The target is a DUF4326 domain-containing protein from Rhodobacterales.

Target sequence: MTPRRIHWTRFEGKLPAGAKSIARPSRWGNPFRIGDPHPDHGHPMTRDDVVDLFADWIGRPEQQALRSLARPALAGHDLACSCPDGARCHGDGWLALLAAPDDGA

Starting nanobody binder, numbered sequentially along the chain: QVQLQQSGGGLVQAGGSLRLSCAASGRTDSVYDMGWFRQAPGKEREFVGGIDLYEGSPTYADSVRGRFTISRDDAKATVYLQMNSLKPEDTAVYYCATPRIPEGGNPDDFELIWGQGTQVTVSS

Modelled complex:
């Protein structure tokens, strides 16, 4: 059973059993906000921008402690956020990270 | 320490439009999403729609999809519900809500903070 990114909001009932929320203010949330100025280009960020930026950001050495906390908390669980089904989401970055072996190096 | 103040509402004929407002005050940087609910007499409160203020993606209940639109004005910390093509079945008290999530706590362990409610009455 491969973990999936699923749609859920806090307004739509209980979080499905076995799922973990990755929406803000969870520490697993995306620090990049749609509509905020892009850090490199200044334009209002799109969904693609915030997802691409998250994927790069979460892989940086500065986020090693966060990744180490995330693996026991999130690995093997469906990851819930408010993004529509089929839409790109920072959860895609988490799922890719957690599917890879922890190489700590 | 977030308070929600609602405005708008009133009486409108079927087919008409209304715009509801929900203004947040206090720790507005702790507002991550906003939901709209409604409660008709003798019925349970039901979800109408919501928006994630970071993802920018509104979600709507099937009964209002295509007729209601959620928008926001971040400078005013305000979320709007634009209600078009109103039907008598839309008559209800409308509430906005936002989750209060304890700082440093489990984001799955939240309670909703509610606005005061706004009556919408759609006459035939």
């Amino acid at each position: 059973m491969t973990p999936r990114r699923i749609h859920w909001t806090r307004f739509e009932g209980k979080l499905p059993a076995g799922a973990k929320s990755i929406a803000r203010p969870s520490r697993w949330g995306n620090p990049f906000r749609i509509g905020d100025p892009h850090p490199d280009h200044g334009h209002p960020m799109t969904r693609d921008d915030v997802v691409d930026l998250f994927a790069d950001w979460i892989g940086r050495p500065e986020q090693q402690a966060l990744r180490s906390l995330a693996r026991p908390a999130l690995a093997g669980h469906d990851l819930a956020c408010s993004c529509p089904d089929g839409a790109r989401c920072h959860g895609d970055g988490w799922l890719a990270l957690l599917a890879a072996p922890d190489d700590g190096a | 320490q977030v308070q929600l103040q609602q405005s708008g509402g009133g009486l409108v004929q079927a087919g008409g439009s209304l715009r509801l407002s929900c203004a947040a005050s206090g720790r507005t940087d702790s507002v991550y999403d906003m939901g709209w609910f409604r409660q008709a007499p003798g019925k349970e409160r039901e979800f109408v729609g919501g928006i994630d203020l970071y993802e920018g993606s509104p979600t709507y209940a099937d009964s209002v999809r295509g007729r209601f639109t959620i928008s926001r004005d971040d400078a005013k910390a305000t979320v709007y519900l634009q209600m078009n093509s109103l039907k008598p079945e839309d008559t209800a008290v409308y509430y906005c809500a936002t989750p209060r999530i304890p700082e440093g706590g489990n984001p799955d362990d939240f309670e909703l903070i509610w606005g005061q409610g706004t009556q919408v009455t759609v006459s035939s």

Every structure and outcome here is a computed prediction, and binding has not been measured.

Problem 1. How does Y54I/E55D, in the binder's CDR2, compare with the start?

Solution. It ranks far lower. Originally, Y54 rests against target R24 and R33, and E55 forms a salt bridge with target R47. Smaller side chains may not reach these arginines, but no reliable complex emerges to check.

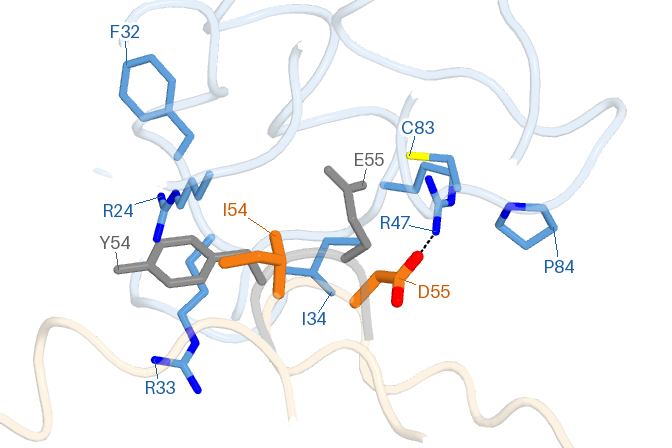
Y54I/E55D, with old side chains gray, new ones orange, and target residues including R24, R33 and R47 blue. Only one of the repeated predictions is pictured each time, with dashes for its possible hydrogen bonds; the description keeps to bonds found in a majority of the models.

Problem 2. What does D33R/Y54F/P99T/P107A, spanning all three CDRs, do?

Solution. The calculation strongly disfavors it and cannot place the binder with confidence. D33R puts a positive charge where an acid paired with target R10, so repulsion is plausible, though the other changes may contribute.

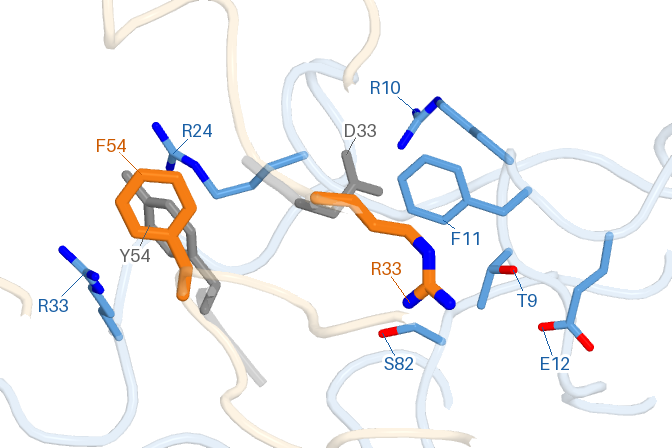
D33R and Y54F overlaid on the incumbent's pose, near target R10, F11, R24 and R33.

Problem 3. How does L53W/E55D/T59L/T98N, mostly in CDR2, fare?

Solution. It scores far below the incumbent, with no dependable structure. Binder T59 and T98 contribute little contact, so suspicion falls on added bulk near target R33 or the shortened acid near target R47.

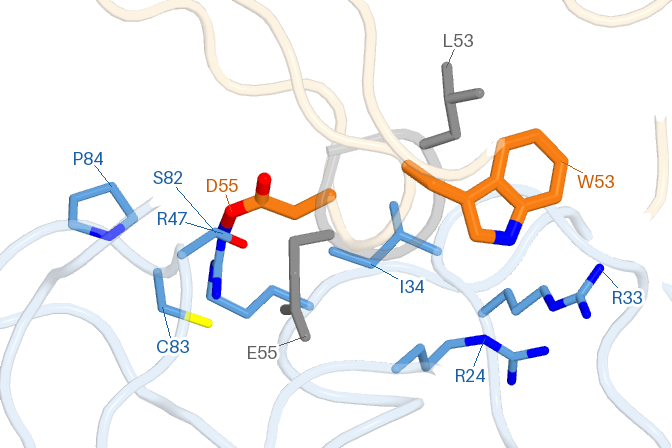
L53W and E55D near target R33, I34 and R47.

Problem 4. What follows from Y32E/P99A, in CDR1 and CDR3?

Solution. The variant ranks lower. E32 gains a salt bridge with target R24, but position 99 loses target F11, and binder P107 loses its backbone hydrogen bond to target R10. The losses apparently outweigh the new charge pair.

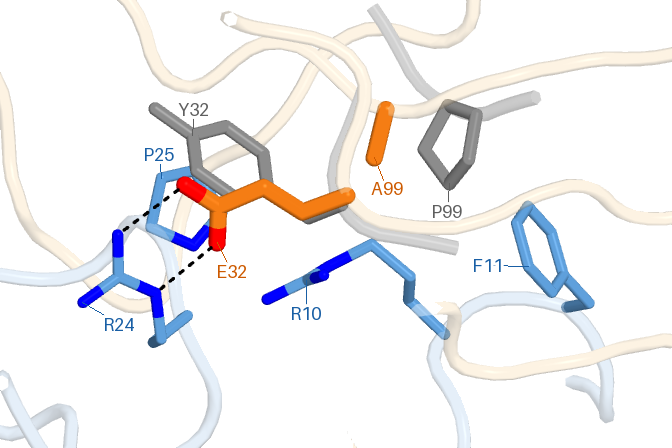
Y32E/P99A with target R10, F11, R24 and P25.

Problem 5. What does Y54E do alone?

Solution. It is predicted to bind worse. The glutamate gains a backbone hydrogen bond with target I34, but gives up packing on target R33 and forms no salt bridge. Binder E55 also loses its backbone bond to target R47.

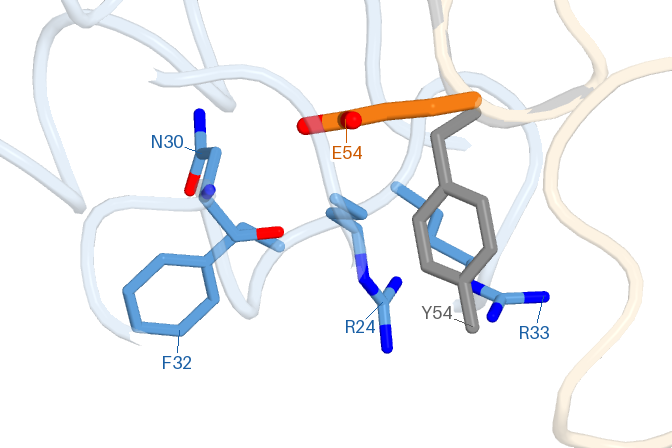
Y54E beside target R24 and R33.

Problem 6. Where does D33E/E55Y, in CDR1 and CDR2, rank?

Solution. It ranks higher and becomes the incumbent. The longer E33 keeps the salt bridge to target R10 and adds packing against it. Y55 surrenders the salt bridge to target R47, but nestles among target A23, N30, C81, C83 and H90 and hydrogen-bonds to the target backbone. Either change could supply the gain.

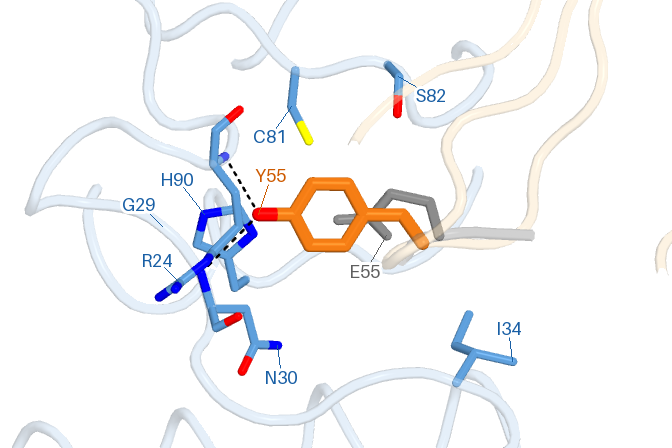
E55Y among target R24, N30, C81 and H90.

Problem 7. How does Y32L/T59E/D108I/F110V, across the CDRs, compare?

Solution. It ranks far worse, and its placement is uncertain. Binder Y32 lay against target R24 and P25, and F110 against target R10, so losing these broad rings may be costly.

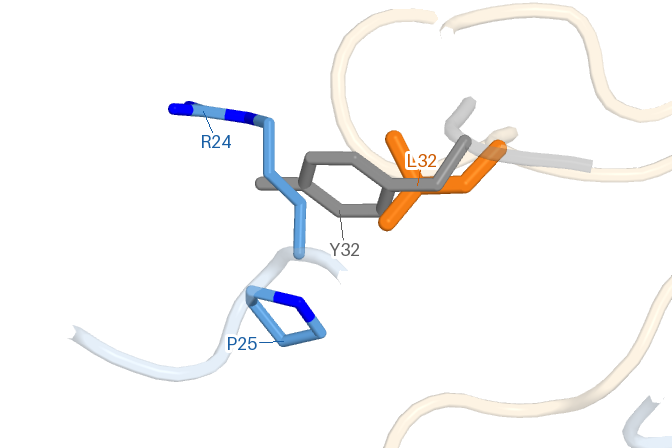
Y32L beside target R24 and P25.

Problem 8. What happens with two acids, Y32D/Y54E?

Solution. The pair is strongly disfavored, yielding no trustworthy complex. Both tyrosines packed against target R24, and opposite charge seemingly cannot make up for removing them together.

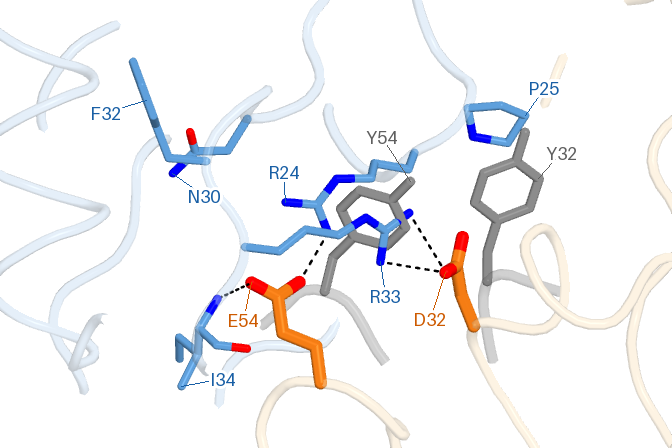
Y32D/Y54E near target R24, P25 and R33.

Problem 9. What comes of replacing two CDR3 prolines, P99E/P107Y?

Solution. The design scores far below the incumbent. Position 99 loses target F11 without gaining a salt bridge, and position 107 loses its backbone bond to target R10. The rigid prolines may also help shape the loop.

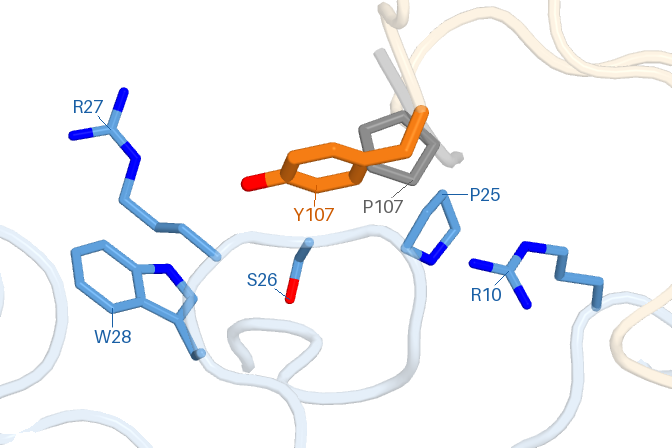
P107Y near target R10, P25 and S26.

Problem 10. How does Y54W/A97F, enlarging residues in CDR2 and CDR3, fare?

Solution. It ranks lower. W54 adds packing on target P31 but drops the backbone bond with target I34. F97 reaches target F11 while binder F37 and P99 lose it, suggesting that the new ring displaces existing partners.

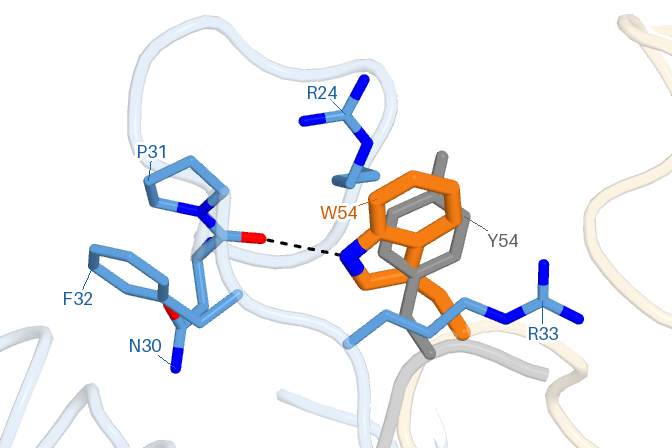
Y54W with target R24, N30, P31 and R33.

Problem 11. What about L53W/F110E, in the same two loops?

Solution. Predicted binding is far worse, with no well-defined arrangement. Binder F110 lay against target R10, which may prefer a ring here to an acid, although W53 could equally be responsible.

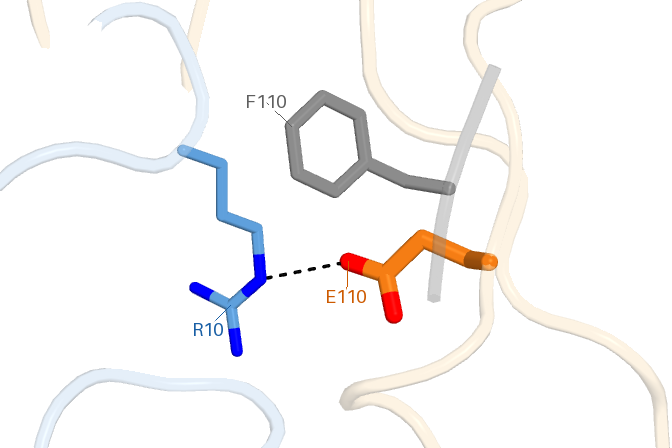
F110E beside target R10.

Problem 12. What does S57D, in CDR2, do alone?

Solution. The calculation favors it, and it is carried forward. A hydrogen bond to target R47 becomes a salt bridge, probably helping by restoring the charge partner removed with E55Y. Binder Y55 also rearranges its contacts, leaving target A23 and reaching target V50.

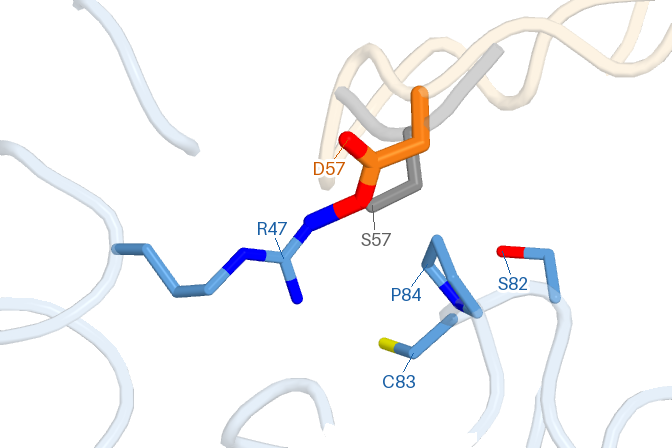
S57D with target R47, S82, C83 and P84.

Problem 13. Where does Y54D/I101T, in CDR2 and CDR3, land?

Solution. It scores above the incumbent and replaces it. D54 forms salt bridges with target R24 and R33 while keeping the backbone bond with target I34, and T101 only grazes target P25. Aspartate may fit these arginines better than glutamate does, but the background differs from the Y54E trials and I101T is not tested separately.

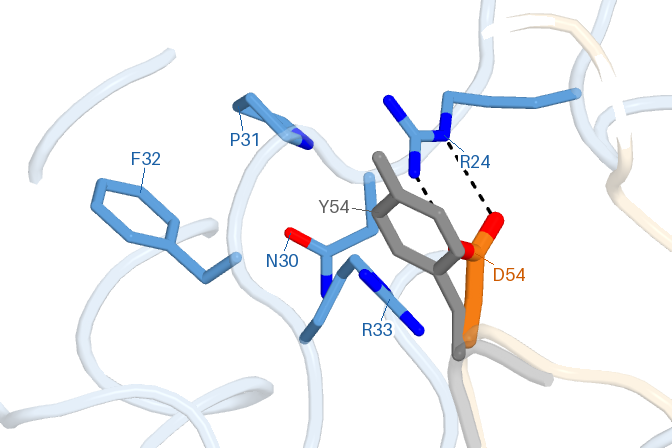
Y54D near target R24 and R33.

Problem 14. What is the effect of R100W/F110Y, in CDR3?

Solution. The pair ranks better and is kept. Y110 preserves ring packing on target R10 and adds a hydrogen bond to its backbone, although binder L112 loses its packing on target F11. W100 hardly meets target R10, but removing a positive charge nearby could also help.

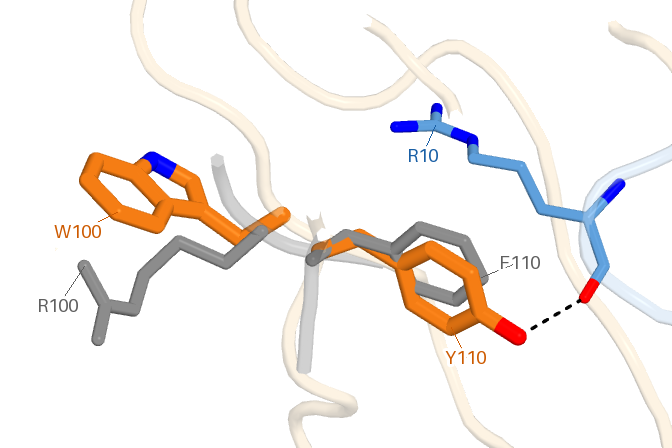
R100W/F110Y around target R10.

Problem 15. How does V31I/G56D/P58T/L112F, touching every CDR, compare?

Solution. It is predicted to bind better and takes over as incumbent. F112 packs against target F11, which leucine only brushed, and binder D57 gains a hydrogen bond to the backbone of target C83. The other changed residues make no lasting contact, but may act through loop shape or charge.

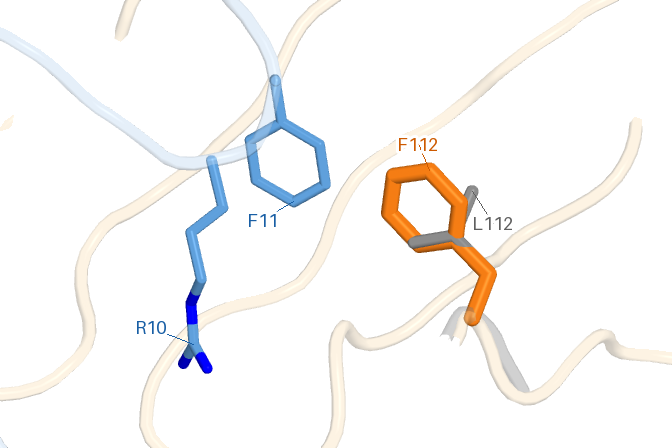
L112F beside target R10 and F11.

Problem 16. What does removing a CDR2 charge with D52N do?

Solution. The ranking is essentially level, so the incumbent stays. N52 still touches target S82 but loses the hydrogen bond, suggesting that neither this bond nor the charge is decisive.

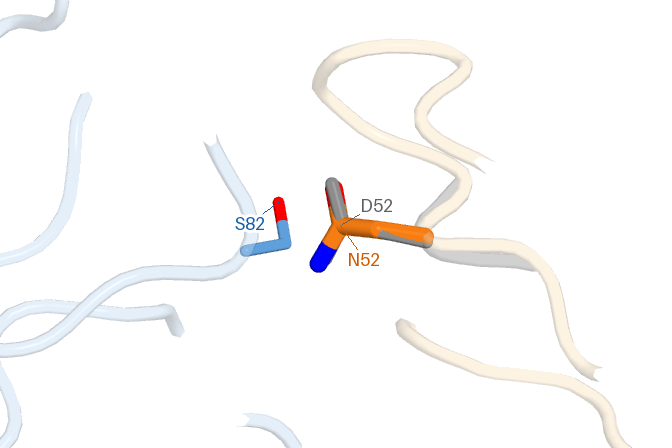
D52N beside target S82.

Problem 17. How does the neighboring change L53H fare?

Solution. It ranks worse. Position 53 loses its backbone hydrogen bond to target R33, and binder D57 loses bonds to target S82 and C83. Leucine may matter by holding CDR2 in position.

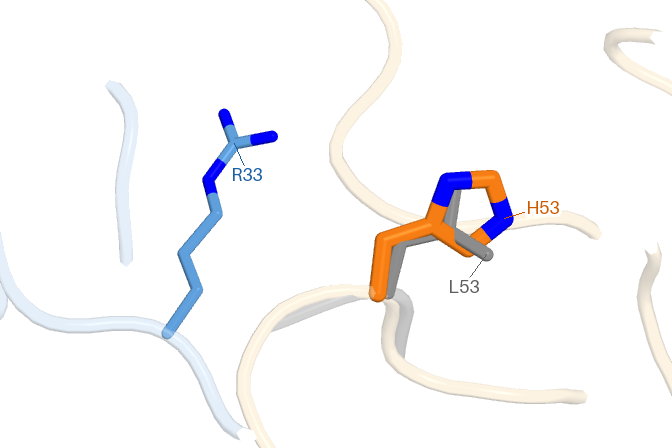
L53H beside target R33.

Problem 18. What results from Y55I/G104Y, in CDR2 and CDR3?

Solution. The variant ranks far lower. I55 packs against target I34, S82 and C83, but cannot reproduce tyrosine's hydrogen bonds to target N30 and H90, and binder D57 loses target S82. Y104 adds contact with target R27, evidently without compensating.

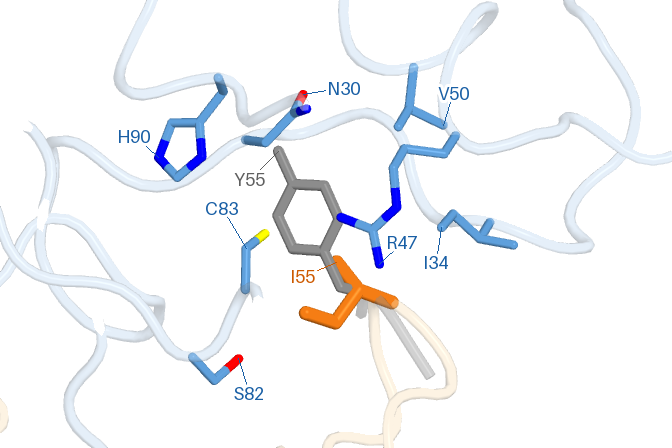
Y55I among target N30, I34, V50, C83 and H90.

Problem 19. What does E33D/Y55L/D57S/Y110F, which restores three starting residues, do?

Solution. It is disfavored. L55 still touches target C83 but lacks the bonds to target N30 and H90. S57 gives up the salt bridge with target R47, and F110 the bond to the backbone of target R10. The cost may be shared among these losses.

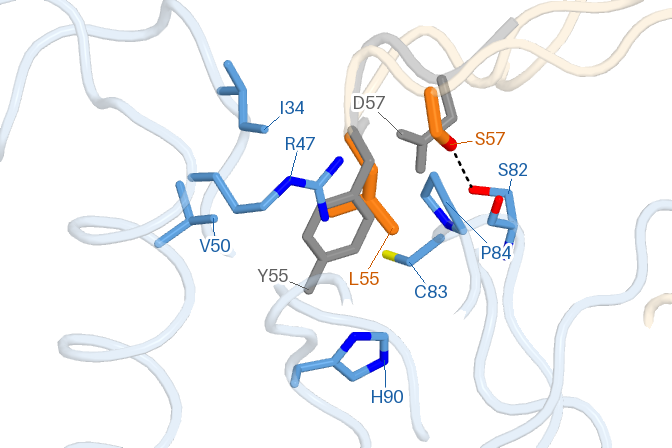
Y55L and D57S near target R47, S82, C83 and H90.

The best design comes from trial 15 and ranks far above the start, with a confidently predicted interface. It carries V31I/D33E/Y54D/E55Y/G56D/S57D/P58T/R100W/I101T/F110Y/L112F.

Final sequence: QVQLQQSGGGLVQAGGSLRLSCAASGRTDSIYEMGWFRQAPGKEREFVGGIDLDYDDTTYADSVRGRFTISRDDAKATVYLQMNSLKPEDTAVYYCATPWTPEGGNPDDYEFIWGQGTQVTVSS

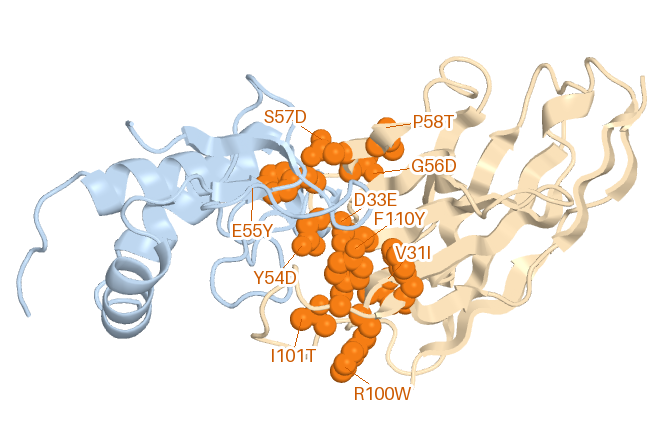
The final complex, with the target pale blue, the binder pale orange, and side chains that differ from the start as orange spheres.

The predictions favor a binder that meets this target's arginines with well-placed acids: E33 for target R10, D54 for target R24 and R33, and D57 for target R47. Only the benefit of D57 is isolated by a single change. They also favor tyrosines that both pack and hydrogen-bond, with Y55 at target N30 and H90 and Y110 at target R10. Nonpolar binder residues F37, F47, P99 and F112 surround target F11, while binder Y32 covers target R24 and P25.

Designs are disfavored when they replace binder Y32, L53, P99 or P107, put an aliphatic residue at 55, remove the ring at 110, or place arginine at 33, glutamate at 54 or a bulky ring at 97. Most of these warnings come from combined changes, so the blame on any one position remains an inference.